# Reading an antibody interface on a Thalassospira peptidase domain

The target is a peptidase S24/S26A/S26B/S26C domain-containing protein from Thalassospira, possibly just one domain of it.

Target sequence: MTKYQALIGSLATTGTGTMKCFGSSMLPLLPNPSVCEYKRESTYRVGDIVFCKVNGRFIDAHKITKIGPDGRFMISNNHGHDNGWTRTIYGRVVRATAKDGAVSEFASRG

The site combines loop residues, including L27, P28, L29 and H79, with strand residues such as K63, T65 and S104. The binder is an antibody Fv, numbered sequentially along each chain.

Starting design: VH: DVQLQESGPGLVKPSQSLSLTCSVTGYSITRDVLWSWIRQFPGNKLEWMGYISDSGYTSFNPSLKSRFSITRDTSKNQFFLKLNSVTTEDTATYYCTRWDFFGGLRIFWGQGTSVTVSS VL: DIQLTQTTSSLSASLGDRVTISCRASQDIGNFLNWYQQKPDGTVKLLIYYAKRLQSGVPSRFTASGSGRDYSLAISNLEQEDIATYFCQQFLSTPWTFGGGTKLEIK

In silico complex, binder last:
């Protein structure tokens, strides 16, 4: 079972899950590397950092930058690159822990 | 705390290149940050020019096309702007900034340096 | 590109007043919005980040609100040191963009 399938399963059954994320594409919002905690939501908003699938590729954690009139989400990195439109969001990042233990919190919905 | 200071020529002739230095003091880097240039035209309009991260990732304003570059020297705690083929429309006050996401979002601005492009 | 509009370019108020400065984005920007103060000498500092969060060291008489496309900065109990131009900035998507500024004068 891939790490992605494990996270999808955890999000589907418990509504939460964790995964280690790598790369500089979300700096400075996500440290590289980060252990990301995800939560499944019933709705997603512009600004959410999400685990998703775009054009057949899994994306560990990128930002929703637009919501189209058809309800699809534009997924982008933090540096101006658009991955594309998708309907497939598995969960949003609620917390990220850097290698040095520093924590970034992403606002609770309320 | 973190202090930023721009330095460079105040007057540049059209068609030449503008080069500016931002010198940073007061804080050691413990994680990746963004270094950015912002300029303010006569009439107060602000324009983001671009940024570079400590890991070397860049993003530039398309309005500058290929004329603009940022480089950095981490050993000297400095980063640099180069703007080629300047015109009078590049006359502005230039600011460097540092974006630090540790402990909340902290953004530090330099004092600004005035650059006039004139014959 | 995301445009930010500050419809009020200048305003005048008295010491002790409360003023509100507005910023409207051309699309939903998800609270990825900062407020800056630029003093007459050109120095700039961050007041508010992520739409509502007060930067450390900024007096609590500065507050902010908004979501989606519409954001505002409020300044209570105006003091002489509040003479400045106030800018909003979005950082949801590059190119990052600024509002046109609102110049505050104390009469």
């Amino acid at each position: 079972m891939t790490k992605y399938q494990a996270l999808i399963g955890s999000l589907a059954t418990t509504g939460t899950g964790t995964m280690k994320c790598f790369g500089s594409s979300m700096l400075p919002l996500l440290p590289n590397p980060s252990v990301c905690e995800y939560k499944r939501e019933s709705t997603y908003r512009v600004g959410d950092i999400v685990f998703c699938k775009v054009n057949g590729r899994f994306i560990d954690a990128h930002k929703i930058t637009k919501i189209g009139p058809d309800g699809r989400f534009m997924i982008s990195n933090n540096h101006g690159h658009d991955n594309g439109w998708t309907r497939t969001i598995y969960g949003r990042v609620v917390r990220a822990t850097a290698k040095d233990g520093a924590v970034s919190e992403f606002a609770s919905r309320g | 705390d973190v202090q930023l200071q721009e330095s460079g020529p105040g007057l540049v002739k059209p068609s030449q290149s503008l080069s500016l230095t931002c010198s940073v003091t007061g804080y050691s880097i413990t994680r990746d940050v963004l270094w950015s240039w912002i300029r303010q035209f006569p009439g107060n309009k602000l324009e983001w020019m671009g940024y570079i991260s400590d890991s070397g990732y860049t993003s530039f304003n398309p309005s500058l096309k290929s004329r603009f570059s940022i480089t950095r020297d981490t050993s000297k705690n400095q980063f640099f702007l180069k703007l080629n083929s300047v015109t009078t429309e590049d006359t502005a006050t230039y600011y460097c900034t540092r974006w630090d996401f540790f402990g909340g979002l902290r953004i530090f601005w330099g004092q600004g340096t005035s650059v006039t492009v004139s014959s | 590109d995301i445009q930010l509009t500050q419809t009020t370019s200048s305003l005048s108020a008295s010491l002790g007043d409360r003023v509100t400065i507005s910023c409207r984005a051309s699309q939903d920007i998800g609270n990825f919005l900062n407020w800056y103060q630029q003093k007459p000498d050109g120095t700039v500092k961050l007041l508010i980040y992520y739409a509502k969060r007060l930067q450390s060291g900024v007096p609590s008489r500065f507050t902010a609100s908004g979501s989606g496309r519409d954001y505002s900065l409020a300044i209570s109990n105006l003091e002489q040191e509040d003479i400045a131009t106030y800018f909003c900035q979005q950082f949801l998507s590059t190119p990052w963009t600024f509002g046109g500024g609102t110049k505050l004068e104390i009469k």

Nothing here was tested in a laboratory: all structures and outcomes are computed. Each variant is compared with the current lead, initially the starting design.

## Variant 1

Q: What happens with heavy-chain F101Y and light-chain G30I?

A: The modelled interface deteriorates sharply, leaving no reliable pose. F101, in CDR-H3, lay against target P28 and L29, while G30 grazed target V46. A hydroxyl beside nonpolar residues or added bulk at the glycine could be responsible.

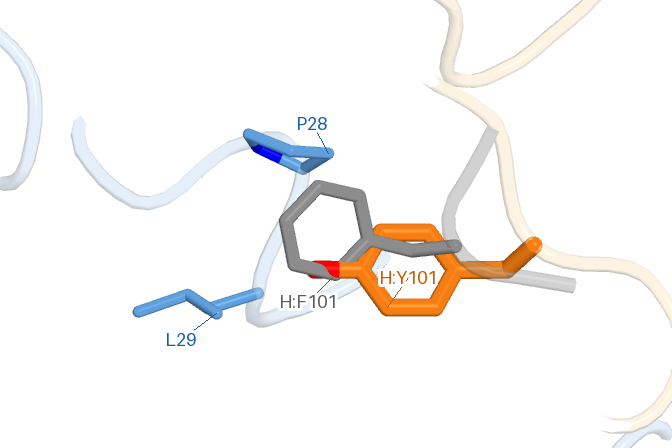
Heavy-chain F101Y is overlaid on the earlier pose by target P28 and L29, with the old side chain gray, the new orange and target residues blue. Dashes in these pictures mark polar contacts in a single prediction; a bond that most other predictions lack is treated as absent in the text.

## Variant 2

Q: How does heavy-chain L34I/Y51S/S55Y fare?

A: The modelled interface deteriorates severely, and placement becomes uncertain. L34 rested on target P28, and Y51, in CDR-H2, hydrogen-bonded to target H79 and the N78 backbone. Serine probably cannot reach that far, and tyrosine at 55 may crowd target S24 and L27.

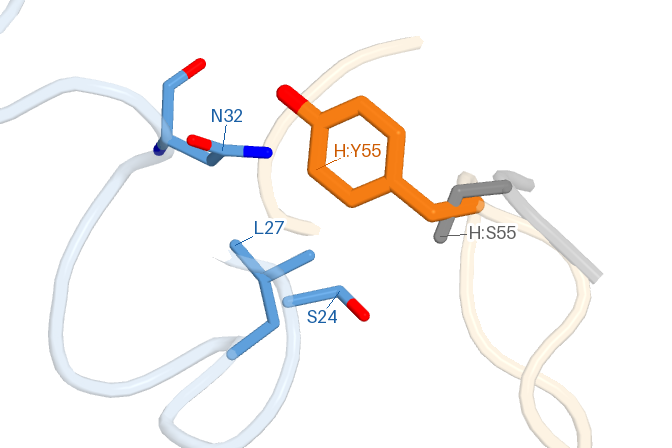
Heavy-chain S55Y is overlaid on the earlier pose near target S24, L27 and N32.

## Variant 3

Q: What follows from heavy-chain F101V with light-chain L92V/T94A?

A: No dependable pose emerges, and the modelled interface deteriorates greatly. L92, in CDR-L3, nestled against target V46, K63 and T65, with a backbone hydrogen bond to K63. T94 only brushed the target. Two shorter valines may leave gaps at both hydrophobic contacts.

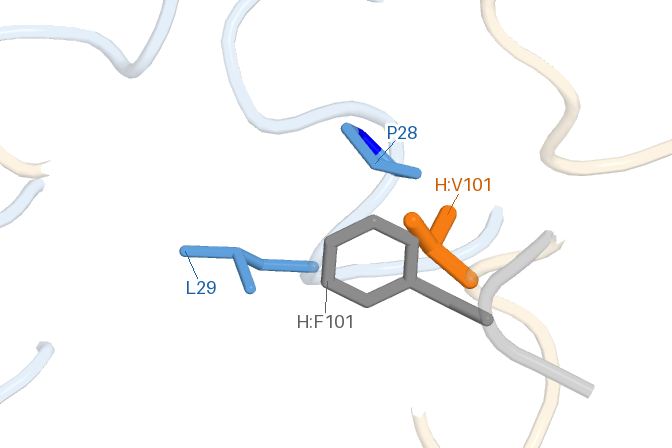
Heavy-chain F101V is overlaid on the earlier pose beside target P28 and L29.

## Variant 4

Q: What does light-chain R53S/L92D/S93A do?

A: The modelled interface deteriorates badly, with no trustworthy pose. R53 and S93 had only marginal contacts, so suspicion falls on L92D. Aspartate could in principle pair with target K63, but would poorly replace leucine against V46.

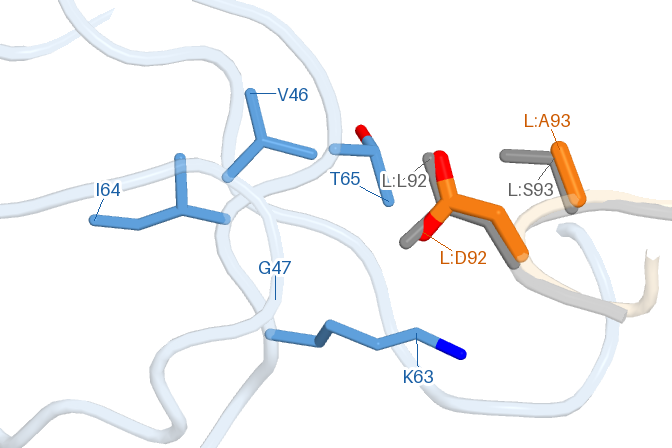
Light-chain L92D/S93A is overlaid on the earlier pose near target V46, K63 and T65.

## Variant 5

Q: What about heavy-chain F101Y/F102G with light-chain F32V?

A: The pose is unresolved and the modelled interface deteriorates steeply. Three rings that met the target change together: F101 on P28 and L29, F102 on A102, and F32 on G47 and K63. Their effects cannot be separated.

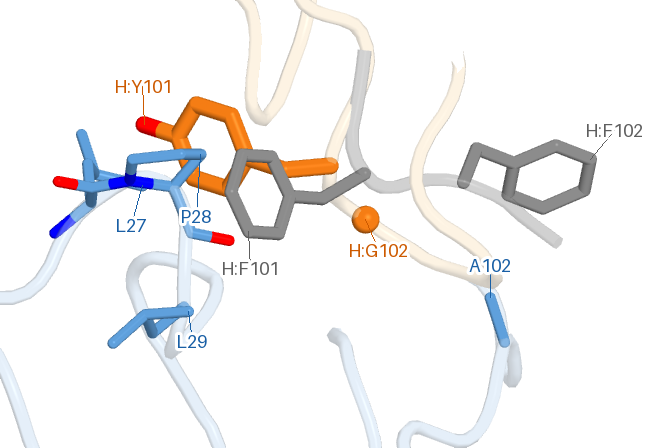
Heavy-chain F101Y/F102G is overlaid on the earlier pose near target P28, L29 and A102.

## Variant 6

Q: How does heavy-chain F101I combine with light-chain Y50E/L92T?

A: The modelled interface deteriorates drastically, without a credible pose. Y50, in CDR-L2, skimmed target L29, an unpromising neighbor for a charge. Isoleucine and threonine both branch near the backbone and may fit poorly where F101 and L92 sat.

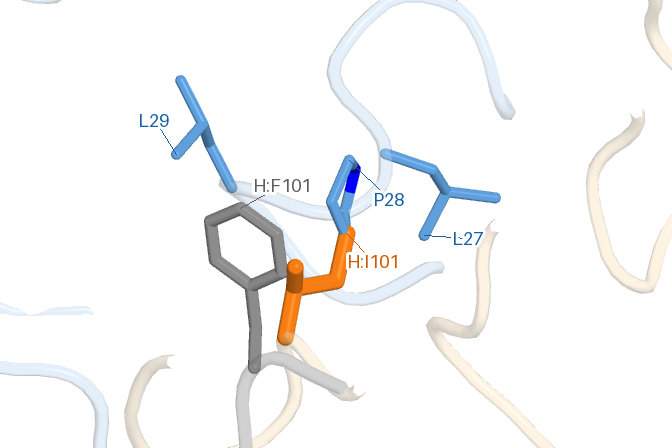
Heavy-chain F101I is overlaid on the earlier pose by target L27, P28 and L29.

## Variant 7

Q: What comes of heavy-chain Y57K and light-chain L92D?

A: Again the modelled interface deteriorates sharply and the pose is uncertain. Y57 leaned on target H79, and L92 on V46, K63 and T65. Placing charges at two packing contacts plausibly costs more than it returns.

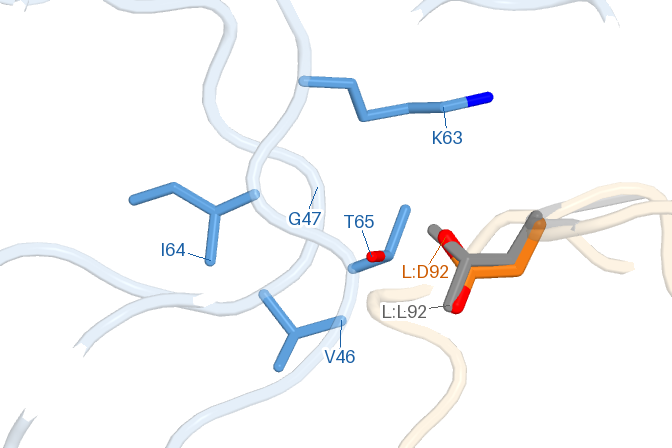
Light-chain L92D is overlaid on the earlier pose near target V46, K63 and T65.

## Variant 8

Q: Where do heavy-chain S59A and light-chain G30D/L92F lead?

A: The modelled interface deteriorates severely, with no settled pose. S59 hardly met target H79, and G30 hardly met V46. Phenylalanine keeps position 92 hydrophobic, so shape may matter there too, although the new aspartate could also be at fault.

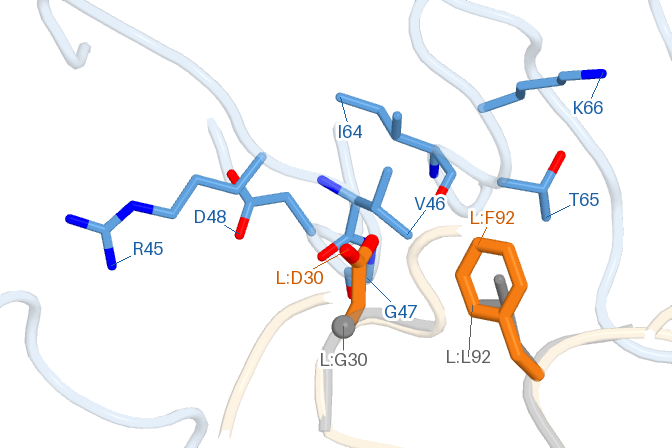
Light-chain G30D/L92F is overlaid on the earlier pose near target V46, G47 and T65.

## Variant 9

Q: What changes with heavy-chain D32N and light-chain G30W/Y50H?

A: The modelled interface holds about level, in a different pose. Heavy-chain 32, in CDR-H1, trades contact with target L27 for packing and a hydrogen bond with target N32. W30 reaches target F106, and H50 brushes S104 instead of L29. New contacts bring no net gain, so the starting design remains the current lead.

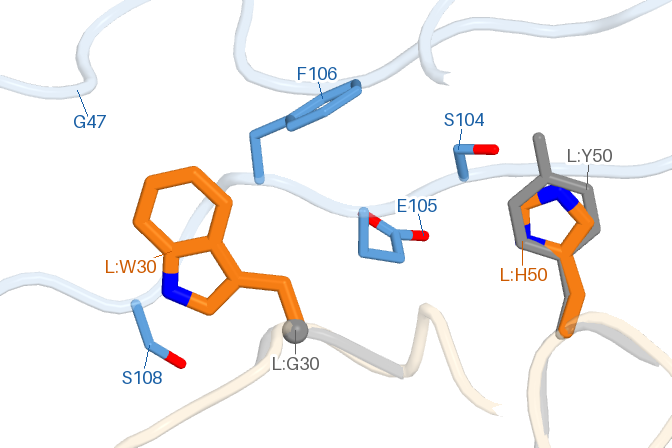
Light-chain G30W/Y50H appears near target S104 and F106, with the old binder overlaid on the new pose.

## Variant 10

Q: What results from heavy-chain F101G with light-chain N31H/F32D?

A: The modelled interface improves, and this variant becomes the current lead. Light-chain D32, in CDR-L1, forms a salt bridge with target K63, where phenylalanine only packed. G101 merely skims target P28, L29 and S104, and H31 newly grazes A107.

The pose shifts: heavy-chain L34 gains target L27, heavy-chain L105 gains P28, and light-chain R53 hydrogen-bonds to the E105 backbone. Heavy-chain D32 leaves L27, and heavy-chain Y51 loses its N78 bond. Removing the ring at 101 may permit this reseating, but the three mutations share the credit.

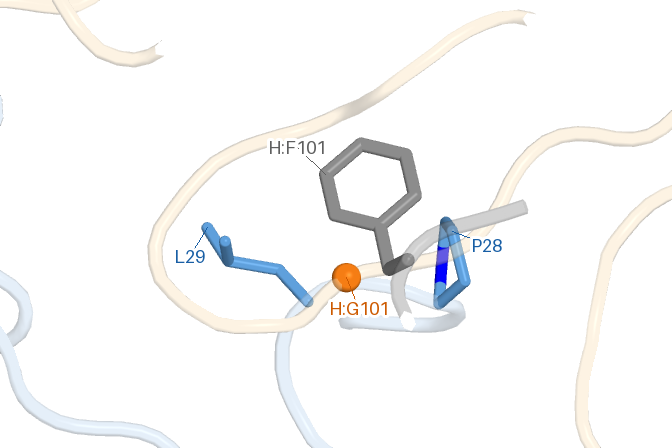
Heavy-chain F101G is shown beside target P28 and L29.

## Variant 11

Q: How does heavy-chain R31K/G103E/G104K perform?

A: The modelled interface deteriorates. E103 settles against target V103 and S104, but neither lysine finds a steady partner, where R31 and G104 had faint contacts. Heavy-chain F102 moves from target A102 to L29 and F106. The two glycines may give CDR-H3 a shape that charged side chains disturb.

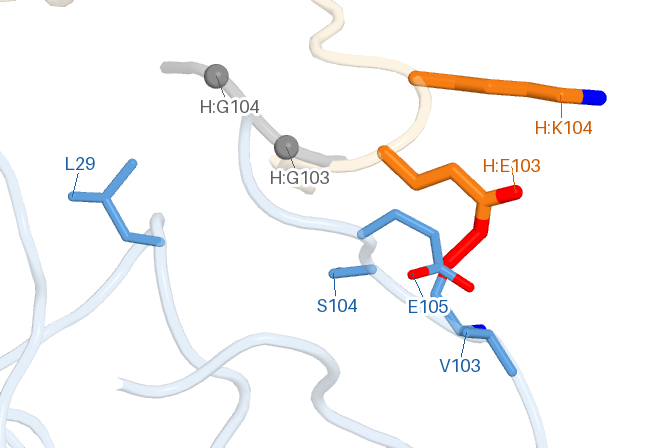
Heavy-chain G103E/G104K is shown near target L29, V103, S104 and E105.

## Variant 12

Q: What is the effect of heavy-chain S59H/G101Q with light-chain H31Y?

A: The modelled interface deteriorates. Each new side chain adds contact: H59 with target H79, Q101 with P28 and P31, and Y31 with R45, including a hydrogen bond. However, the heavy-chain L34 contact with target L27 and the light-chain R53 bond to E105 vanish. The added bulk may unseat the current lead's arrangement.

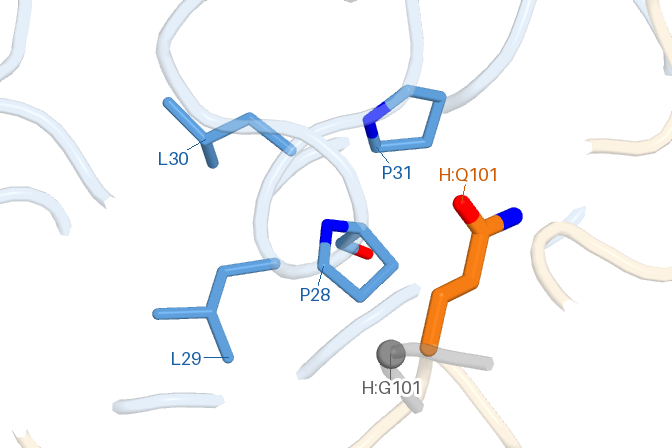
Heavy-chain G101Q is shown by target P28, L29 and P31.

## Variant 13

Q: What does heavy-chain V33Y/Y57Q/G101Y bring?

A: The modelled interface deteriorates greatly, and no firm pose remains. V33 and G101 both lay at the fringe of target P28, so two tyrosines may crowd that loop. Y57, which here only grazed target S24, also loses its ring.

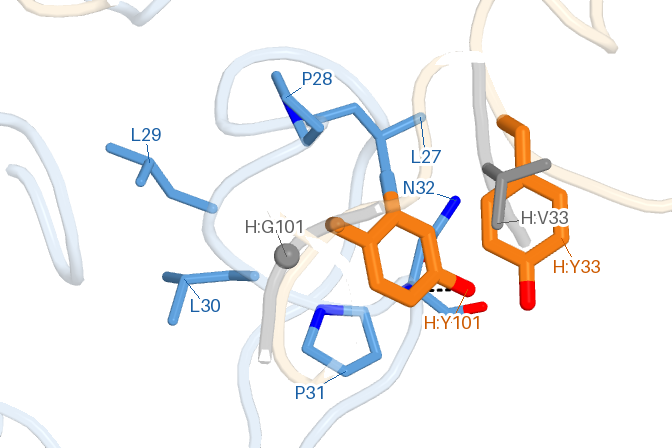
Heavy-chain V33Y/G101Y is shown along the target loop from L27 to N32.

## Variant 14

Q: What happens with heavy-chain W99E and light-chain G30K/L92I?

A: The pose becomes unreliable as the modelled interface deteriorates steeply. W99 and G30 lightly touched target P28 and V46, both nonpolar partners for the incoming charges. Isoleucine may also miss leucine's fit against target V46, K63 and T65.

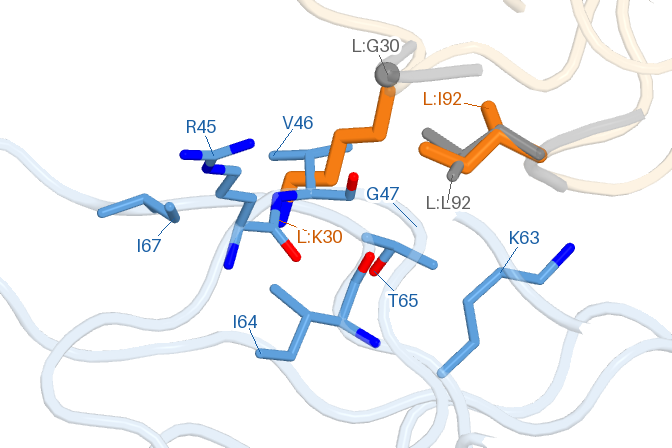
Light-chain G30K/L92I is overlaid on the earlier pose near target V46, K63 and T65.

## Variant 15

Q: How do heavy-chain L105R and light-chain D28L fare?

A: The modelled interface deteriorates. L105 covered target P28, whereas arginine only brushes V103. L28 keeps aspartate's contact with target V46, but light-chain Q27 loses its bond to the T65 backbone. Light-chain W96 now meets P28, apparently without making up for these losses.

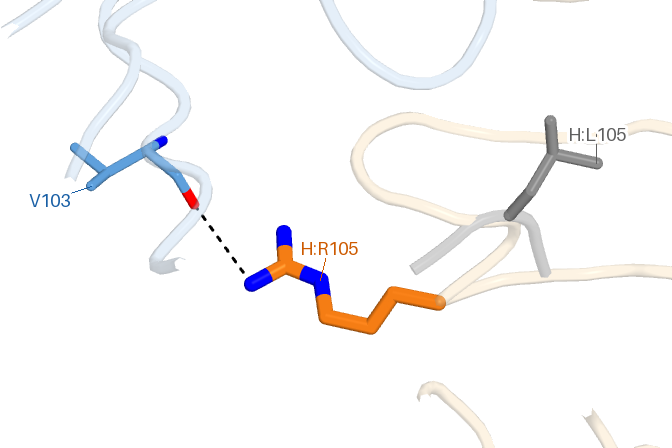
Heavy-chain L105R appears near target V103, with the old binder overlaid on the new pose.

## Variant 16

Q: What follows from heavy-chain D32N/Y51F with light-chain Y50R?

A: The modelled interface improves, and all three mutations enter the current lead. Where aspartate made glancing contact, heavy-chain N32 fits against target L27 and P31 and hydrogen-bonds to the target N32 backbone. A neutral amide probably sits more easily beside these nonpolar residues.

F51 stays on target H79 without its hydrogen bond, and R50 keeps F106 but gives up A107. Heavy-chain W99 gains target P28, and light-chain H31 bonds to the R109 backbone, while light-chain T94 loses a bond to H79. No single mutation can be credited.

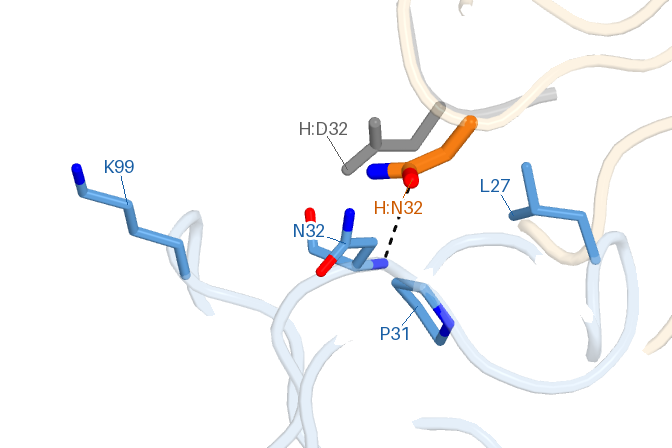
Heavy-chain D32N is shown with target L27, P31 and N32.

## Variant 17

Q: What does heavy-chain Y57L/F102G do?

A: Once more the modelled interface improves, giving a new current lead. L57 keeps tyrosine's contact with target H79 and adds S24. G102 gives up packing against target A102, but neighboring heavy-chain G103 gains a backbone hydrogen bond to S104. Losing the ring may let CDR-H3 approach more closely. F102G also appeared in variant 5, so its value may depend on the surrounding residues.

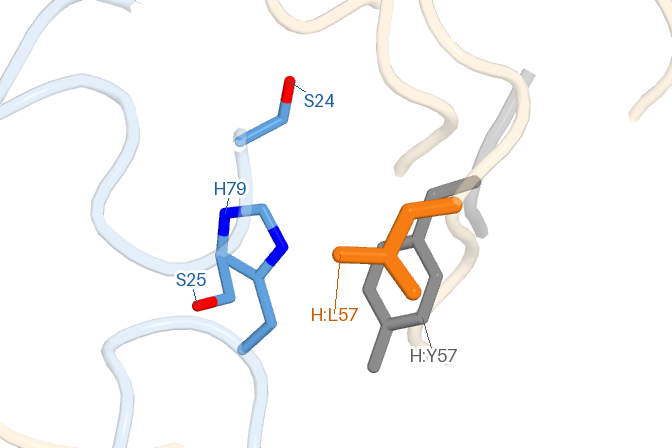
Heavy-chain Y57L is shown beside target S24, S25 and H79.

## What this target wants

The best design is variant 17, carrying heavy-chain D32N/Y51F/Y57L/F101G/F102G and light-chain N31H/F32D/Y50R. Its modelled interface is confidently placed and far better than the starting one.

Final design: VH: DVQLQESGPGLVKPSQSLSLTCSVTGYSITRNVLWSWIRQFPGNKLEWMGFISDSGLTSFNPSLKSRFSITRDTSKNQFFLKLNSVTTEDTATYYCTRWDGGGGLRIFWGQGTSVTVSS VL: DIQLTQTTSSLSASLGDRVTISCRASQDIGHDLNWYQQKPDGTVKLLIYRAKRLQSGVPSRFTASGSGRDYSLAISNLEQEDIATYFCQQFLSTPWTFGGGTKLEIK

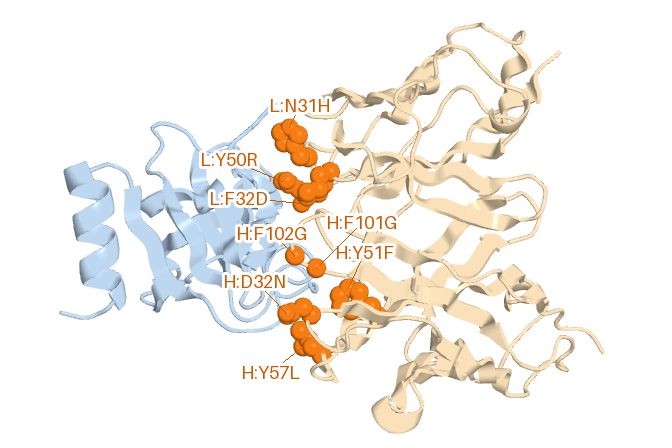
The final complex shows the target in pale blue, the binder in pale orange and side chains changed from the start as orange spheres.

The predictions favor hydrophobic cover for target L27 and P28 from heavy-chain L34, W99 and L105, with a neutral, hydrogen-bonding asparagine at heavy-chain 32. Target H79 takes nonpolar contact from heavy-chain F51 and L57, plus a backbone bond from heavy-chain S59. Glycines at heavy-chain 101 to 104 appear to suit a close approach to target S104.

On the light chain, they favor aspartate at 32 for target K63 and leucine at 92 against V46, K63 and T65. Polar light-chain residues secure the edges: Q27 bonds to target T65, R50 and R53 to E105, K52 to S108, and H31 to R109.

The predictions argue against replacing light-chain L92, returning bulk to the CDR-H3 glycines, or putting charges against target P28. Since every variant combines mutations, these preferences remain inferences.